Researcher: The target is a cupin from Lysobacter, with this sequence: MSATVLRGAGYTAERAWGSTVVATFGDIEASVHWTDAGYPWHVNDGDELFVVLAGTVDMHWRRPGDPVQVATLEAGDLWSGKAGIEHRAVPRGQARVLVMETPFADTLVDAG

The starting design is a 64-residue minibinder: NKEFERAMREYFSEAETIDELHDAWRQIILEDPFKDLPPEERRALRERKKELSRKRYKEIRAAQ

This is the structural model for those sequences.
């Protein structure tokens, strides 16, 4: 039994999208990630909440077959994606994000 | 493709913590070693990767 503090806005990892799990809620993980590179296009088999803690992230998403939508997310902004939404997060420089989702939910989407 | 599955199984078995398992998973996602395989095999291996990762996750959680 414990409590801990992670200073998410300063979190770093050795590789892009390196992460650490900070909490679990049933089968949902809350993880903090550091990144300086875009994540490939993918789709999740469950819902995802994506929260920018520091930096700027361009989130690209689409329903399969639809045009891509883009939003620029700053610290404090949240992106909520339903299962089946294809998406790709691209940081401008470095970013730190909190992600809540079931573990290992993502599957790469073949180039369209 | 049995070669890819064997390599994945070995790779994931080396992870002893949840964070190590996520790192192993992410390396495969970012490198995408299946991208040049026929579509049917690529889909099957991507699904198998999920199965192996989720199985190892349960093992690590049970040991905590």
């Amino acid at each position: 039994m414990s409590a801990t503090v992670l200073r998410g806005a300063g979190y770093t990892a050795e590789r892009a999208w390196g992460s650490t799990v900070v909490a679990t809620f049933g089968d949902i993980e809350a993880s903090v990630h550091w990144t300086d590179a875009g994540y490939p296009w993918h789709v999740n088999d469950g819902d995802e909440l994506f929260v920018v803690l520091a930096g700027t992230v361009d989130m690209h998403w689409r329903r399969p077959g639809d045009p891509v939508q883009v939003a620029t997310l700053e610290a404090g902004d949240l992106w909520s994606g339903k299962a089946g939404i294809e998406h790709r997060a691209v940081p401008r420089g470095q970013a730190r994000v909190l992600v809540m989702e079931t573990p290992f939910a993502d599957t790469l989407v073949d180039a369209g | 493709n049995k070669e890819f599955e064997r390599a994945m199984r070995e790779y994931f078995s080396e992870a002893e913590t949840i964070d190590e398992l996520h790192d192993a998973w992410r390396q495969i996602i970012l490198e995408d070693p299946f991208k040049d395989l026929p579509p049917e095999e690529r889909r099957a291996l991507r699904e198998r990767k999920k199965e192996l990762s989720r199985k190892r996750y349960k093992e690590i959680r049970a040991a905590q």

Where do they meet?

Modeller: Binder helices 2 and 3 lie across target strands and loops. The binder's L21, H22, W25, S53, R54 and Y57 gather around the target's F104. Nearby, the target offers hydrophobic surface at W17, Y39, P40 and L108, and acidic groups at E29, D45, D106 and D110. Every structure and binding outcome here is computed, not measured. Each mutant is compared with the best design so far, initially the starting one.

Researcher: How would you describe the impact of R46M on binding?

Modeller: Negligible, by prediction. On helix 3, methionine rests against the target's T107 and L108 as arginine does, suggesting that a long neutral chain can do this job. The binder's R42 loses its salt bridge to target D110, at no evident net cost. R46 stays.

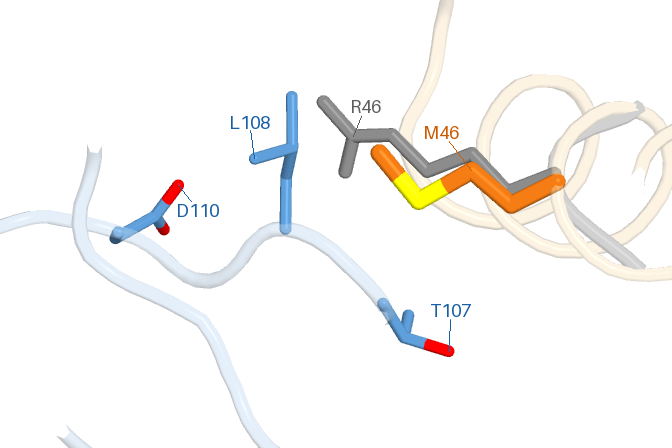
R46M beside target T107, L108 and D110, with the old side chain gray, the new one orange and target residues blue. Each close-up shows one of several predicted models, with close polar atoms joined by dashes; some don't hold up in repeat predictions, and the text doesn't count them.

Researcher: Does binding get worse or better with I29W?

Modeller: Worse, the prediction says. Isoleucine on helix 2 touches both Y39 and L108 of the target. Tryptophan keeps only L108, and the binder's L30 loses Y39 too. The large ring probably fits poorly here, so I29 stays.

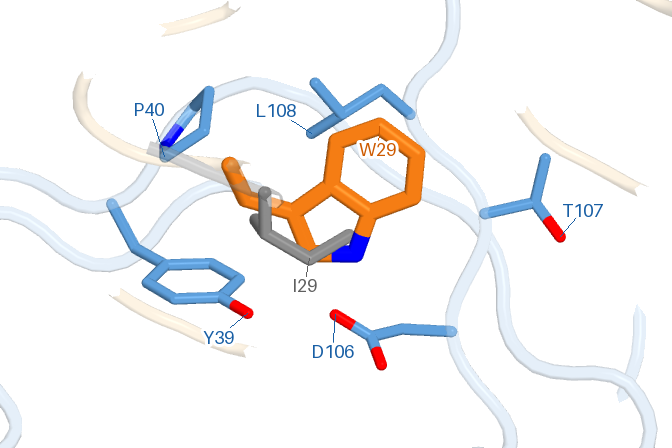
I29W with target Y39, P40 and D106 to L108.

Researcher: Does Q27L disrupt the binder's association with the target?

Modeller: No, association is predicted to be essentially unaffected. This helix 2 glutamine only grazes the target's R15, and leucine finds no lasting partner. With little to lose or gain, the design keeps Q27.

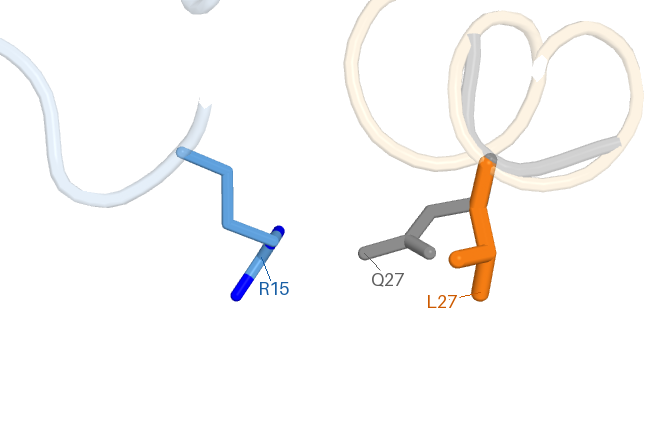
Q27L near target R15.

Researcher: Does Y57K sacrifice binding strength?

Modeller: Yes, predicted strength falls. The helix 3 tyrosine hydrogen-bonds to the target's E29 while lying against E29, P103 and F104. Lysine forms a salt bridge with E29 and still touches F104, but loses P103, and the binder's R54 loses its hydrogen bond to the P103 backbone. The charge pair apparently cannot replace a broad ring with a hydroxyl. Y57 stays.

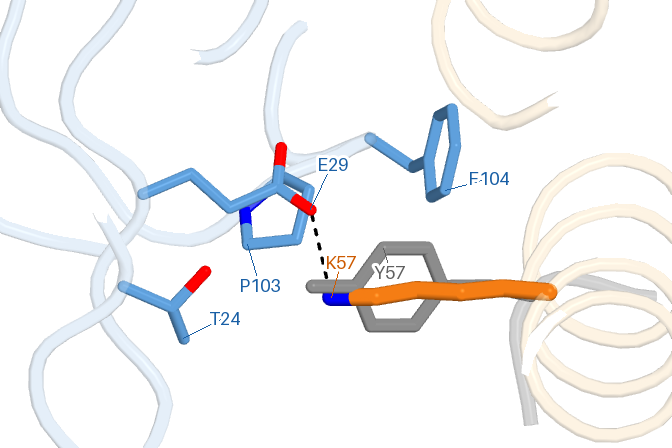
Y57K with target T24, E29, P103 and F104.

Researcher: What impact does R26N have?

Modeller: Most likely very little, going by the model. Arginine on helix 2 lies against the target's W17 and hydrogen-bonds to its backbone and to S19. Asparagine keeps the W17 packing and bonds to the target's A16 backbone instead, while binder I29 gains target P40. Positive charge seems dispensable here, but the mutation is not adopted.

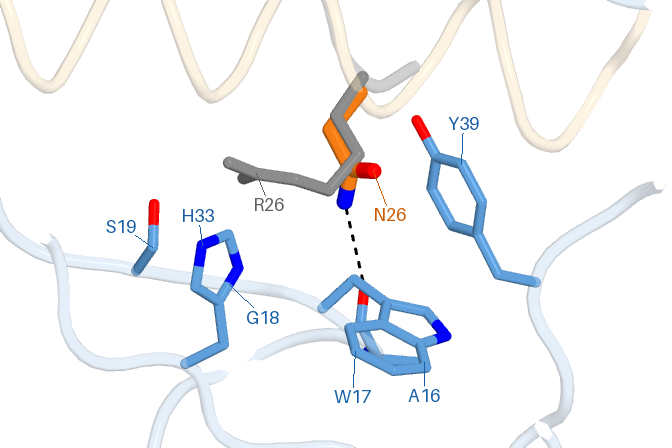
R26N with target A16 to S19, H33 and Y39.

Researcher: Is binding worse or better with Q27K?

Modeller: Neither, it is predicted. Lysine brings a positive charge near the target's R15, which glutamine hardly reaches. Like charges repel, but flexible side chains at an interface edge can probably accommodate that. Q27 remains.

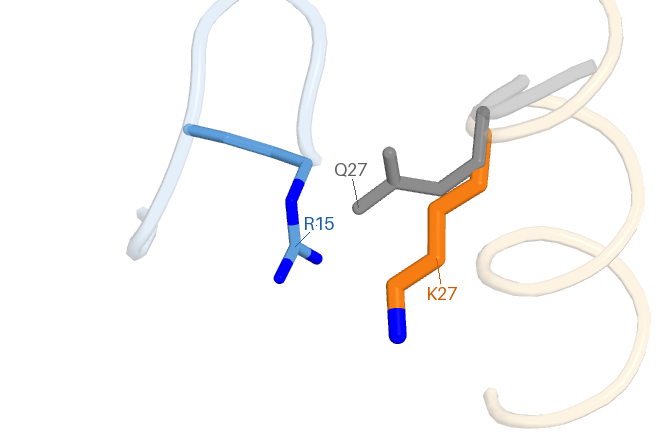
Q27K near target R15.

Researcher: Does L21I disrupt association?

Modeller: Yes, the modelled association weakens. Both residues touch the target's F104 from helix 2, so the contacts don't explain it. Isoleucine branches closer to the backbone, which may suit the helix or the fit less well. L21 stays.

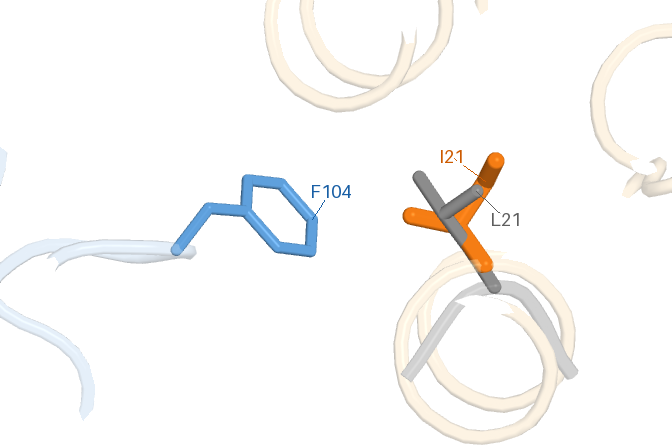
L21I against target F104.

Researcher: Does W25F cost binding strength?

Modeller: No, predicted strength improves. Phenylalanine keeps this helix 2 position against the target's F104 and D106, although it gives up tryptophan's hydrogen bond to D106. The binder's I29 now reaches D106 as well. The smaller ring may let the surfaces settle together more closely. This mutant becomes the best design so far.

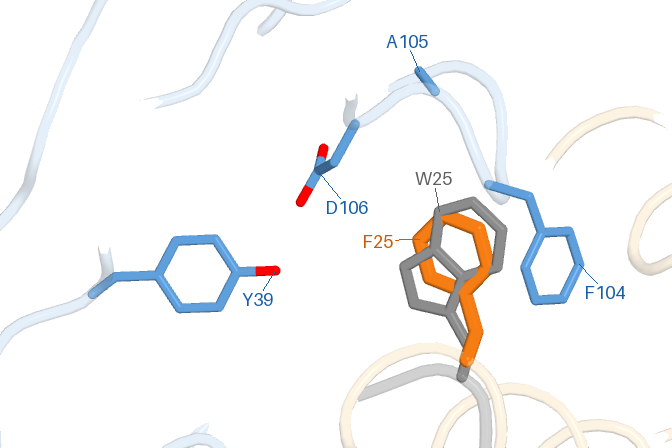
W25F with target Y39 and F104 to D106.

Researcher: How would you describe the impact of R26D?

Modeller: Negative, by prediction. In the current design, arginine rests on the target's W17 and G18 and bonds to the W17 backbone. Aspartate only brushes W17, S19 and Y39. Binder I29 gains target P40 but loses D106, while binder H22 and L30 lose target P103 and P40, respectively. Since similarly sized asparagine is tolerated, the negative charge is a plausible culprit. R26 stays.

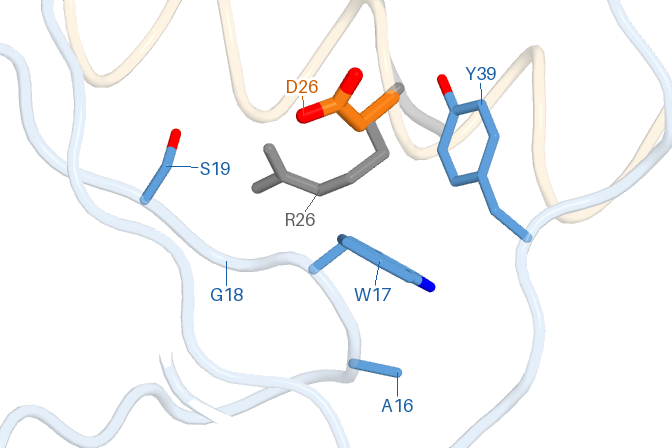
R26D with target A16 to S19 and Y39.

Researcher: Does binding get worse or better with L21P?

Modeller: Far worse, as predicted binding goes. Leucine sits against the target's F104, whereas the proline mutant cannot be placed on the target with any confidence. Proline lacks the backbone hydrogen that a helix uses for bonding, so it probably distorts helix 2. L21 is retained.

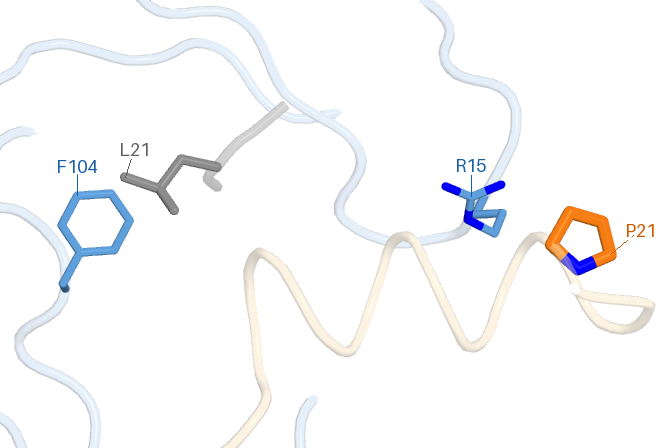
L21P laid onto the earlier design's pose, with target R15 and F104.

Researcher: Does L30M disrupt association?

Modeller: No, the model has it promoting association. Leucine and methionine both touch the target's Y39 and P40 from helix 2. The flexible methionine might fit those rings more comfortably, but the unchanged contacts leave the reason open. M30 joins F25 in the best design so far.

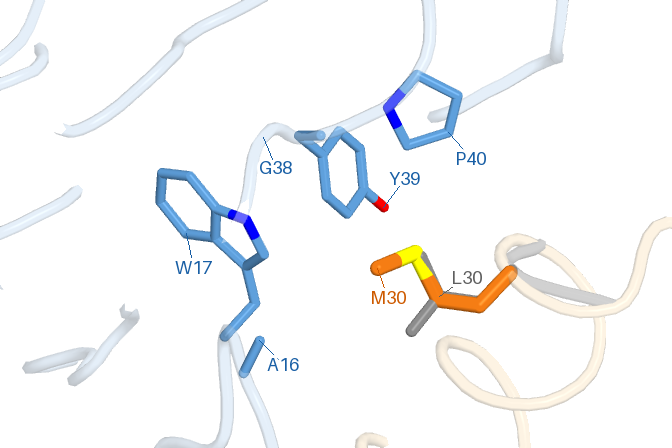
L30M with target A16, W17 and G38 to P40.

Researcher: Is binding strength sacrificed with R46Q?

Modeller: No, it is expected to improve. In the current design, arginine touches the target's L108 and forms a salt bridge with D110. Glutamine gives up that bridge, lies along T107 and L108, and hydrogen-bonds to the L108 backbone. Binder E47 and K50 lose hydrogen bonds to T107. Methionine offers similar packing without a gain, so the amide's backbone bond may be what helps. Q46 is carried forward.

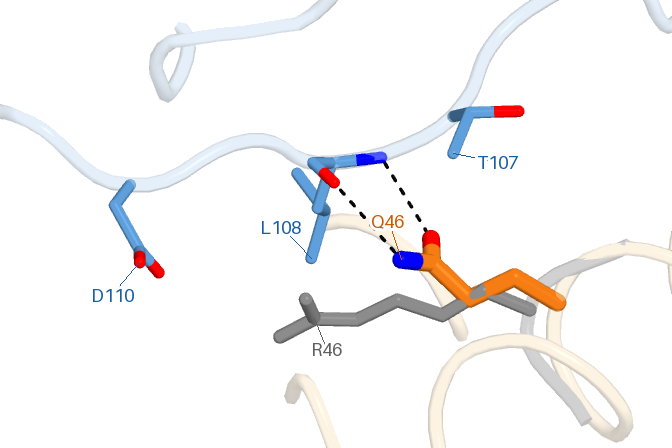
R46Q with target T107, L108 and D110.

Researcher: What is the impact of K49D?

Modeller: Strongly negative, in the prediction. The helix 3 lysine now hydrogen-bonds to the backbone of the target's D106, while aspartate holds no lasting contact, and binder F25 loses D106 too. Binder H22 gains target P103, and binder D23 and R42 form salt bridges with target R15 and D110, but these do not compensate. Repulsion from the acidic D106 may add to the damage. K49 stays.

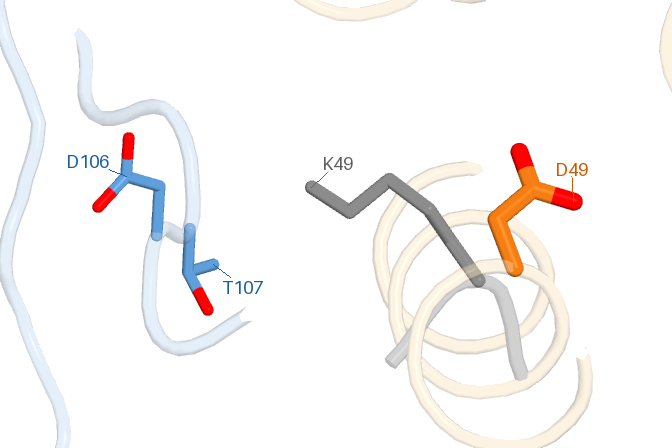
K49D with target D106 and T107.

Researcher: Is binding worse or better with K49N?

Modeller: Predicted to be worse, though less severely than with aspartate. Asparagine also loses the bond to the target's D106 backbone. Binder H22, R42 and K50 gain target P103, D110 and F104, respectively, while binder I29 loses target P40. Together, these mutants suggest that lysine's reach and perhaps its charge matter, with a negative charge costing extra. K49 is kept.

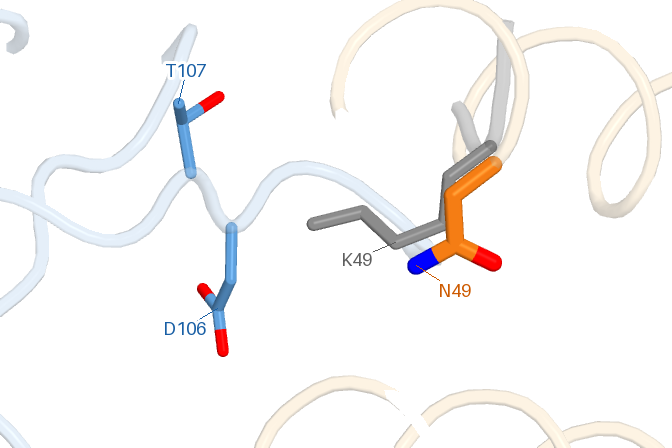
K49N with target D106 and T107.

Researcher: Does M30V disrupt association?

Modeller: No, the computed association is about the same. That is surprising, because the shorter valine loses methionine's hold on the target's Y39 and P40. The contacts don't account for it, and it cautions against crediting methionine's advantage over leucine to packing alone. M30 remains.

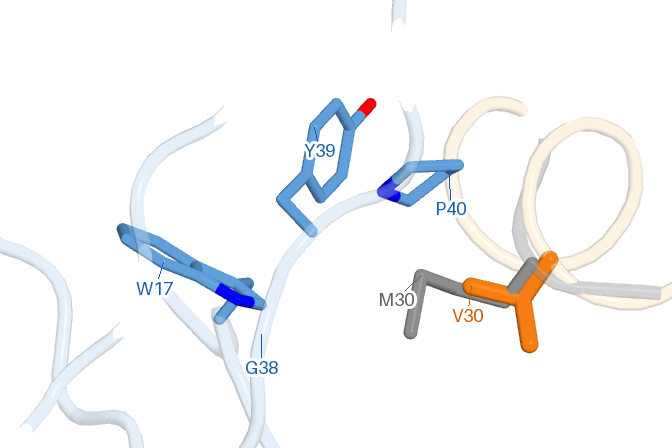
M30V with target W17 and G38 to P40.

Researcher: Does Q46A sacrifice binding strength?

Modeller: Yes, predicted strength drops. Alanine scarcely reaches the target's T107 and loses both the packing and the backbone bond at L108. Binder K50 gains hydrogen bonds to target T107 and the A105 backbone, and binder H22 gains target P103, while binder I29 loses target P40. The position seems to need enough length to reach L108, so Q46 stays.

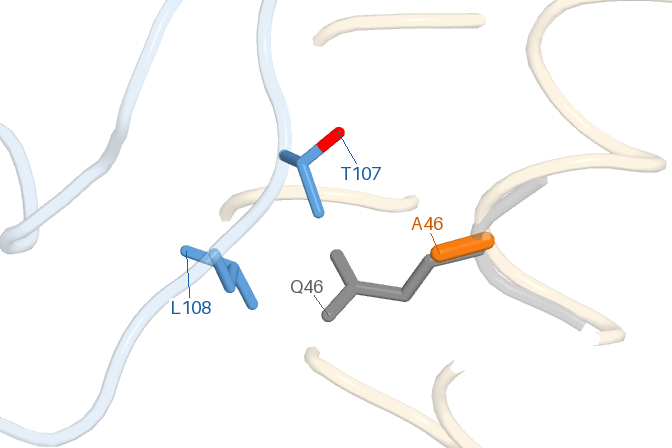
Q46A with target T107 and L108.

Researcher: How would you describe the impact of D19R?

Modeller: Negligible, the model suggests. Aspartate on helix 2 touches the target's T20 and hydrogen-bonds to it and to the V21 backbone. Arginine bonds to the backbone of target S19 instead. This strand appears to accept polar partners of either charge. The binder keeps D19.

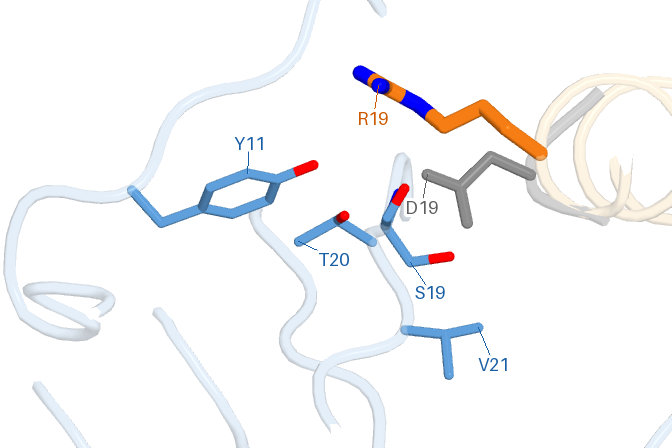
D19R with target Y11 and S19 to V21.

Researcher: Does binding get worse or better with S53A?

Modeller: Most likely neither, by prediction. Alanine on helix 3 touches the target's F104 as serine does, and binder K50 gains a hydrogen bond to target T107. The serine hydroxyl seems unnecessary, but removing it brings no clear benefit, so S53 stays.

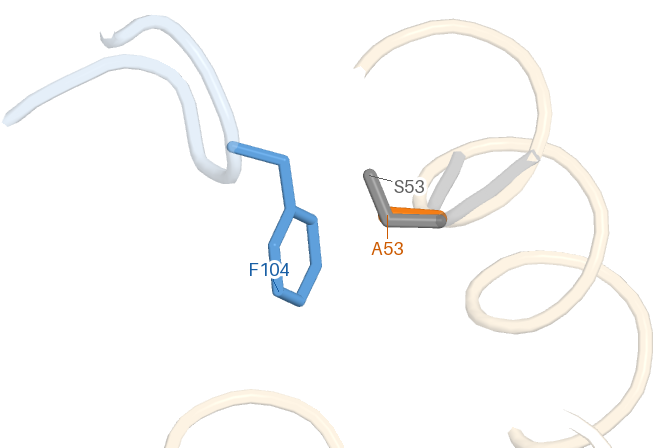
S53A against target F104.

Researcher: Which design comes out best overall?

Modeller: The one with W25F+L30M+R46Q. It has a confidently modelled interface and is predicted to bind far better than the starting design.

Its sequence is: NKEFERAMREYFSEAETIDELHDAFRQIIMEDPFKDLPPEERRALQERKKELSRKRYKEIRAAQ

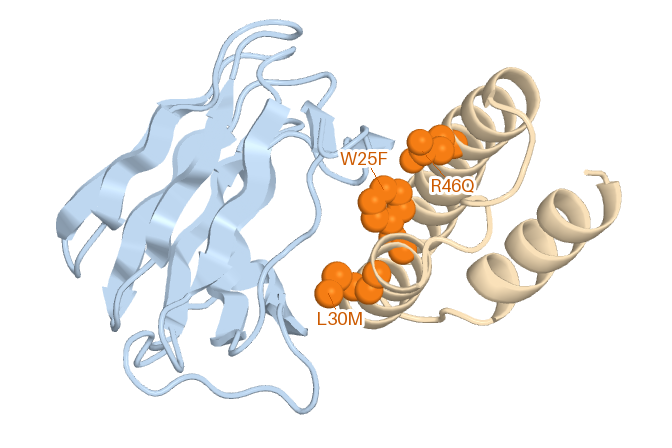
The final complex, with the target pale blue, the binder pale orange and the side chains that differ from the start as orange spheres.

Researcher: What does this target want from a binder?

Modeller: The predictions favor a close fit around the target's F104. On the binder, that means leucine at 21, phenylalanine rather than tryptophan at 25, tyrosine at 57 and a small residue at 53. Binder H22 and Y57 hydrogen-bond to target E29, and binder K50 and R54 pair with target D45, though H22, K50 and R54 are untested by mutation.

Along the target's D106 to L108, the predictions favor side chains that reach the backbone: lysine at binder position 49 and glutamine at 46. Near the target's Y39 and P40, they favor isoleucine at 29 and methionine at 30, where valine does about as well. Binder position 26 accepts arginine or asparagine against target W17, and positions 19 and 27 tolerate the changes tried.

They argue against proline or isoleucine at binder position 21, aspartate at 26 or 49, tryptophan at 29, shortening 46 to alanine or 49 to asparagine, and trading the ring at 57 for lysine's salt bridge.